# Tuning a nanobody against a THUMP-like domain

The target is a THUMP-like domain-containing protein from Propionibacteriaceae, possibly one domain of the full protein.

Target sequence: MAAPQAFVYEPDGAVVRAGLTDELARLLRADRLDAHAAYLTAPHHLPTPFAEAFAVSEVLPFDEKALRAWVRERGVGTLEIKKRGLDVDPAALRRRLKPKGRAAATLILTPSPSGALALVCSRA

Starting nanobody: QVQLQESGGGLVQAGGSLRLTCALSERISSVNTVGWFRQPPGKEREFVASLFTPNDAPHYTDSVKGRFTISRDNAENTLYLQMNSLKTEDTAVYYCAAGNYSPGSYPEYWEYWGQGTQVTVSS

The site on the target centres on a strand from V56 to P61, flanked by P4 to A6, S114 and L117, and D63 leading into a helical stretch from K65 to R74. Numbering is sequential along each chain, with no antibody scheme.

Every structure and binding outcome here is computed, not measured. Each mutant is compared with the parent sequence, meaning the best design so far, and substitutions are always in the binder.

## A57->D

Would A57->D be expected to raise or lower binding?

Result: Lower it, most likely by a lot. The binder's A57, in CDR2, rests against target S57. With aspartate there, no reliable pose emerges. A larger, charged group may fit poorly so near the target's acidic E58.

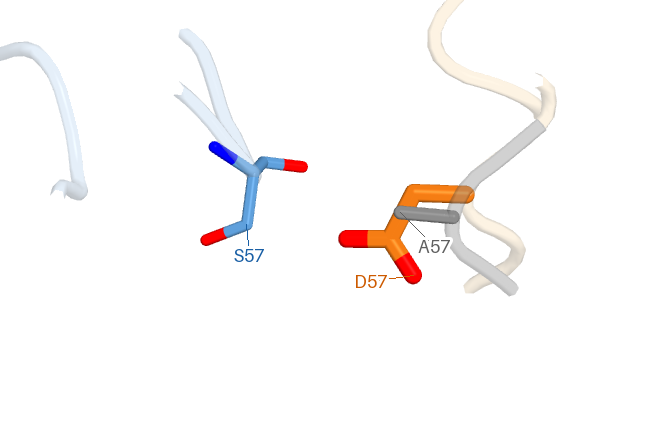
A57->D beside target S57, with the old side chain gray, the new one orange and target residues blue. The close-ups each come from a single predicted structure, whose polar contacts are dashed; some don't hold up in repeat predictions, and the text doesn't count them.

## P103->M

Will P103->M let the binder engage the target more strongly?

Result: Yes, much more strongly in the prediction, and this mutant becomes the parent sequence. The CDR3 proline only grazes target V59, L60 and P61. Methionine lies against target L60, P61 and A66, while binder S102 gains a hydrogen bond to target E58. Removing proline's backbone constraint may be what lets the loop settle.

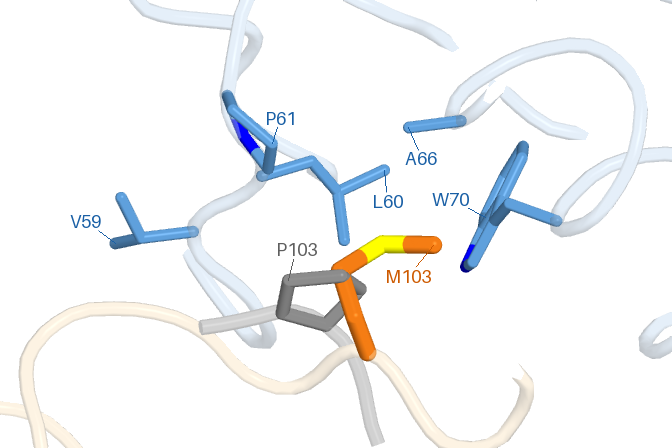
P103->M with target V59, L60, P61, A66 and W70.

## H59->Q + G104->W

Which direction does predicted binding move with H59->Q + G104->W?

Result: Upward, and both substitutions are kept. In CDR2, histidine's packing and hydrogen bond with target R74 give way to glutamine's contact with target E58. In CDR3, glycine hardly reaches target E73, whereas tryptophan covers E73 and R74. A broad ring plausibly suits those long side chains, but this mutant cannot divide the credit.

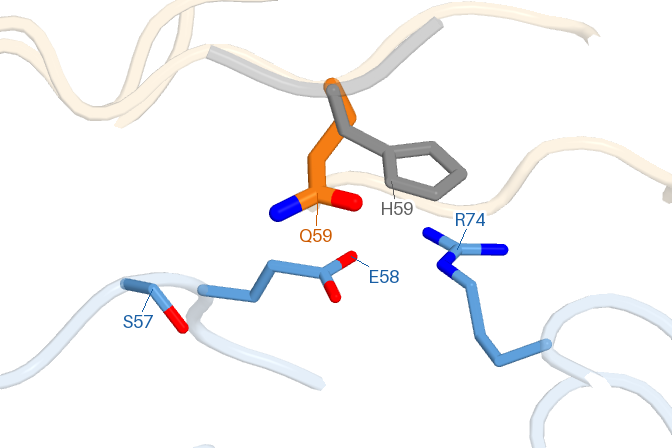
H59->Q with target S57, E58 and R74.

## T33->H

Weaker or stronger: the binder with T33->H?

Result: Stronger, as modelled, so H33 joins the parent sequence. The CDR1 threonine has no lasting target contact. Histidine sits against target E58 and V59 and hydrogen-bonds to the V59 backbone, so its reach and polar ring probably add an anchor. Binder S102 also gains packing against target E58, though binder Y106 leaves target A66.

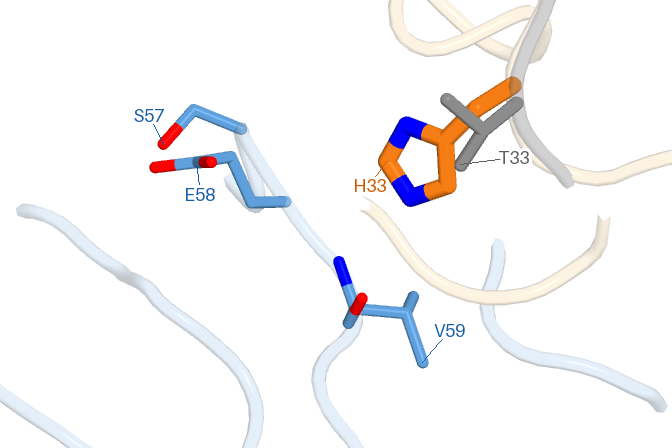
T33->H with target S57, E58 and V59.

## Y101->I

Relative to the parent sequence, should Y101->I raise or lower predicted binding?

Result: Lower it, most likely. This CDR3 tyrosine spans a hydrophobic patch of target V59, L60, P61 and L117. Isoleucine reaches only L60 and P61, and binder S102 loses its hydrogen bond and packing with target E58. Binder Y106 regains target A66, but the patch seems to need the ring's breadth.

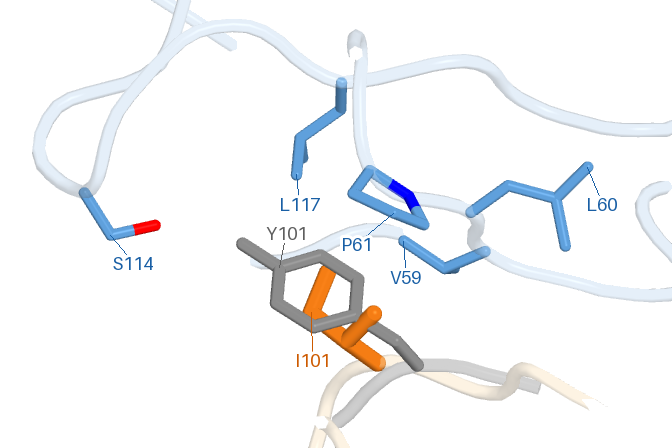
Y101->I with target V59, L60, P61, S114 and L117.

## Y101->P

Will Y101->P give the binder a firmer hold?

Result: No, a much weaker one is predicted, with no dependable pose. Proline removes the ring that covers the target's hydrophobic patch and may also distort CDR3.

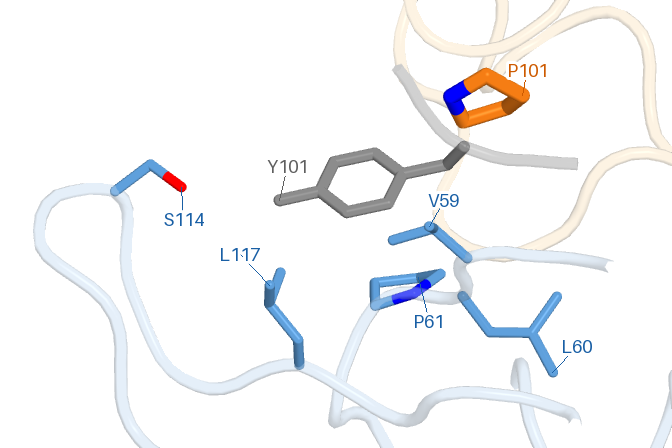
Y101->P laid onto the parent's pose, with target V59, L60, P61, S114 and L117.

## A57->G

Which way does computed binding move with A57->G?

Result: Downward. Glycine loses alanine's contact with target S57. Binder F52, N55 and W104 each shed a contact too, while N32, Q59 and Y106 each gain one. Taken with the aspartate mutant, this suggests a snug spot suited to a methyl group.

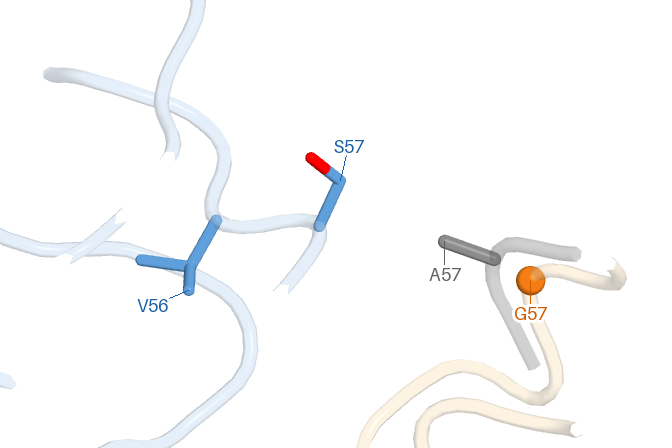
A57->G with target V56 and S57.

## M103->S

Weaker or stronger: the binder with M103->S?

Result: Neither, by prediction, and M103 stays. Serine gives up methionine's contacts with target P61 and A66. Meanwhile binder Q59 hydrogen-bonds to target R74, and binder Y106 and Y109 pick up target A66 and D63, respectively. These may compensate, or the earlier gain may owe more to losing proline than to adding methionine.

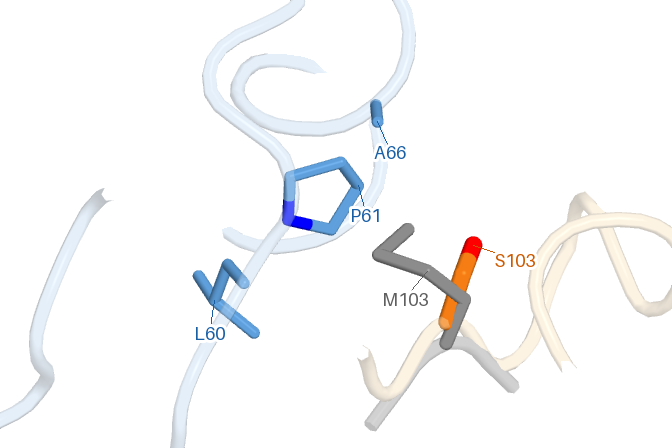
M103->S with target L60, P61 and A66.

## N100->S

Would N100->S be expected to raise or lower binding?

Result: Neither; it likely leaves binding unchanged, and N100 stays. Both side chains merely brush target V59, so this CDR3 position seems peripheral. Binder Y106 adds a contact with target A69, to no evident benefit.

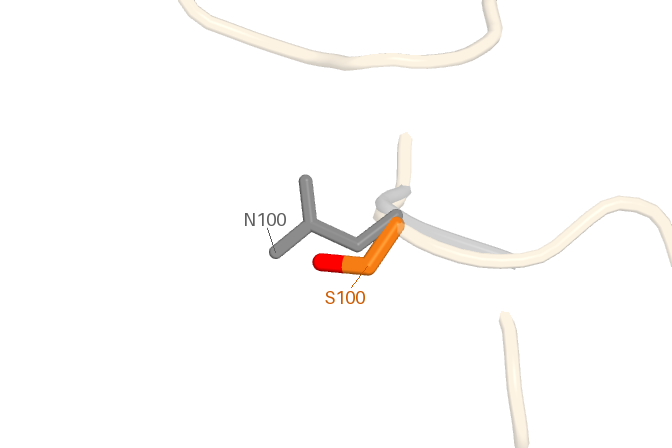
N100->S, with no target residue close enough to be drawn.

## S102->W + Y106->H

Will S102->W + Y106->H let the binder engage more strongly?

Result: No, far less strongly in the model, which finds no convincing pose. In the parent sequence, binder S102 packs and hydrogen-bonds with target E58 and pairs backbones with target V59, while binder Y106 leans on target K65. Tryptophan may crowd the strand, but the two effects cannot be separated.

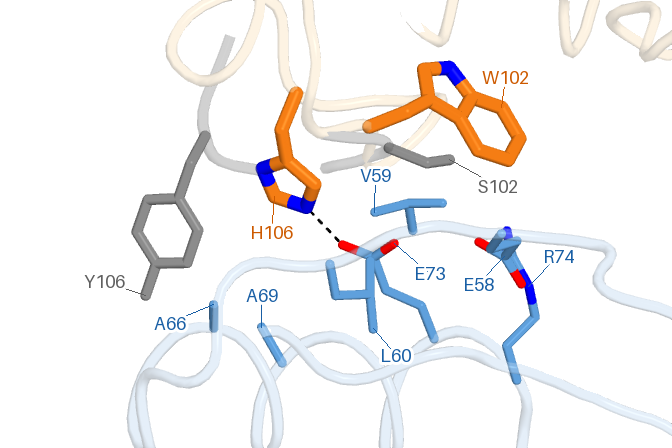
S102->W + Y106->H with target E58, V59, L60, A66, A69, E73 and R74.

## M103->N + Y109->W

Which direction does predicted binding move with M103->N + Y109->W?

Result: Sharply downward. Asparagine only skims target A66, where methionine meets both P61 and A66. Tryptophan keeps the CDR3 tyrosine's contact with target P61. Since serine is tolerated at binder position 103, these contacts do not explain so large a drop, and neither substitution can be singled out.

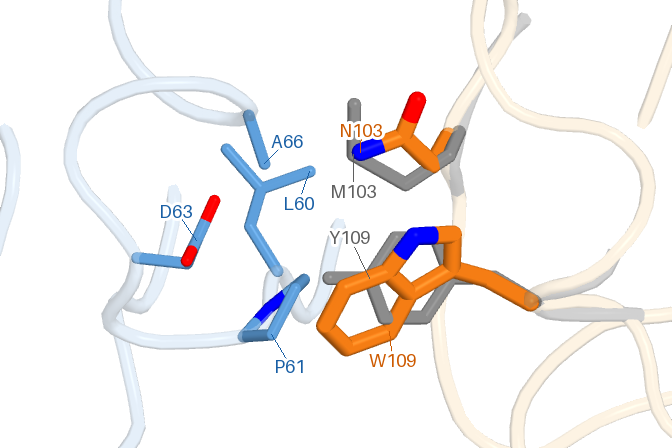
M103->N + Y109->W with target L60, P61, D63 and A66.

## W104->N

Weaker or stronger: the binder with W104->N?

Result: Weaker, as computed. Asparagine scarcely reaches target E73 and R74, which tryptophan covers. New contacts from binder N32 to target V59 and binder Y106 to target A69 do not make up the loss. This supports a real contribution from W104.

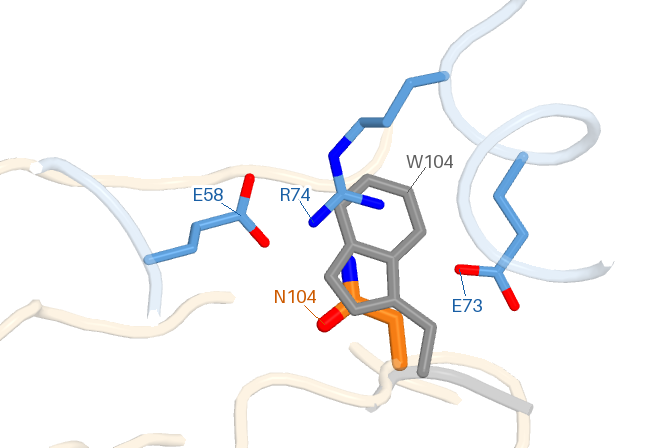
W104->N with target E58, E73 and R74.

## W104->Q

Would W104->Q be expected to raise or lower binding?

Result: Lower it, most likely. Glutamine still contacts target E73 and R74, while binder Q59 gains a hydrogen bond to target R74 and binder Y106 reaches target A69. Touching the same residues is apparently not enough. Tryptophan's flat face may bury more surface and stack against arginine.

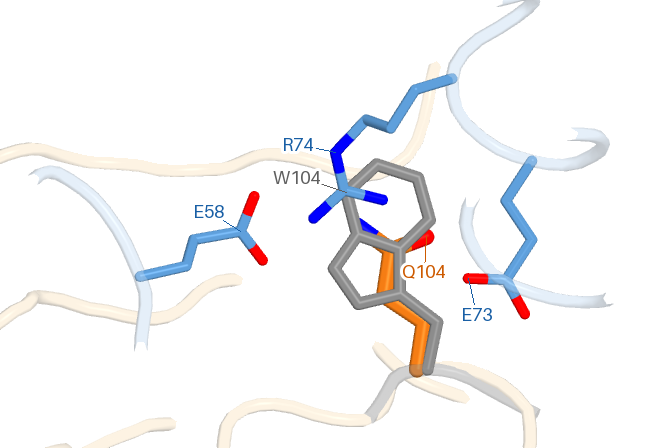
W104->Q with target E58, E73 and R74.

## Y101->D + Y109->R

Will Y101->D + Y109->R tighten the binder's grip?

Result: No, it is predicted to loosen greatly, leaving no trustworthy pose. Binder Y101 covers the target's hydrophobic patch, and binder Y109 meets target P61. Charges probably suit these nonpolar surfaces poorly, though either substitution could dominate.

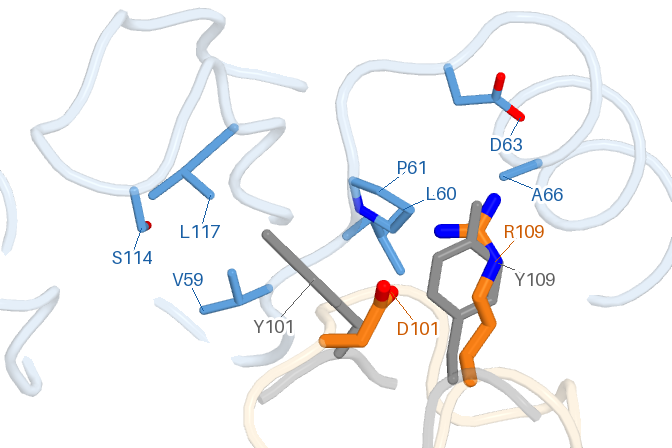
Y101->D + Y109->R laid onto the parent's pose, with target V59, L60, P61, D63, A66, S114 and L117.

## S102->Q

Which way does modelled binding move with S102->Q?

Result: Steeply downward. Glutamine keeps the backbone hydrogen bond with target V59 but loses serine's hydrogen bond and packing with target E58. Binder N55 also leaves target A6, and new hydrogen bonds from binder N32 and Q59 do not compensate. The position appears to need a short polar side chain.

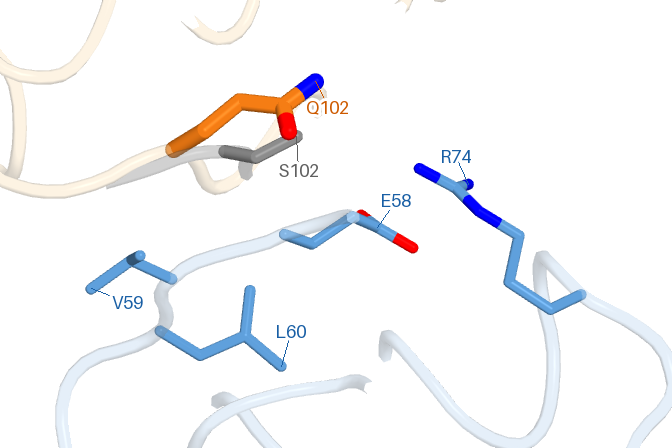
S102->Q with target E58, V59, L60 and R74.

## F52->Y

Weaker or stronger: the binder with F52->Y?

Result: Neither, in the prediction, so F52 stays. Both CDR2 rings nestle against target Q5, V56, S57 and V59. Tyrosine adds hydrogen bonds to the backbone of target P4 and Q5, and binder Y106 reaches target A69. The new bonds may only repay the cost of stripping water from the hydroxyl.

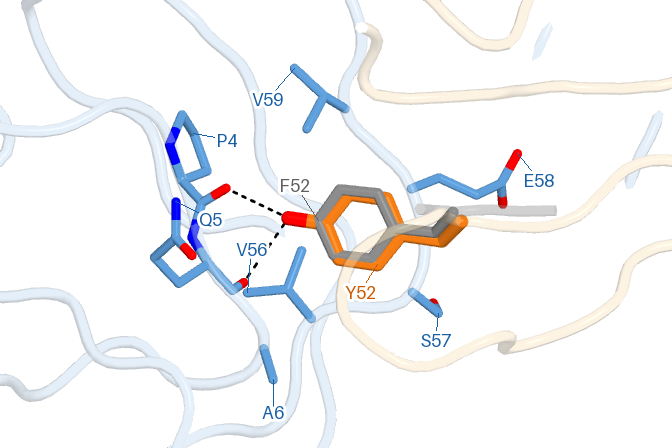
F52->Y with target P4, Q5, A6, V56, S57, E58 and V59.

## The best design and what the target wants

The best design carries T33->H + H59->Q + P103->M + G104->W. It is predicted to bind far better than the start, with a confidently modelled interface.

Final sequence: QVQLQESGGGLVQAGGSLRLTCALSERISSVNHVGWFRQPPGKEREFVASLFTPNDAPQYTDSVKGRFTISRDNAENTLYLQMNSLKTEDTAVYYCAAGNYSMWSYPEYWEYWGQGTQVTVSS

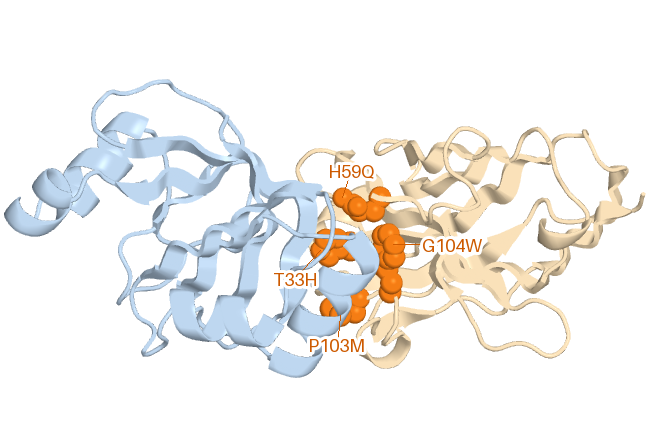
The final complex, with the target pale blue, the binder pale orange and side chains changed from the start as orange spheres.

The predictions favor a binder that grips the target's V56 to P61 strand with both polar and nonpolar groups. Binder H33 and the short S102 supply hydrogen bonds around target E58 and V59. Broad aromatics are preferred at binder 101, over the hydrophobic patch, and at binder 104, over target E73 and R74. Alanine suits binder 57.

There is more freedom at binder 52 (phenylalanine or tyrosine), 100 (asparagine or serine) and 103 (methionine or serine). Binder Q59, Y106 and Y109 contact the target, but are never varied alone.

The predictions argue against proline at binder 101 or 103, aspartate or glycine at 57, longer side chains at 102, and trading the rings at 101 or 104 for smaller groups.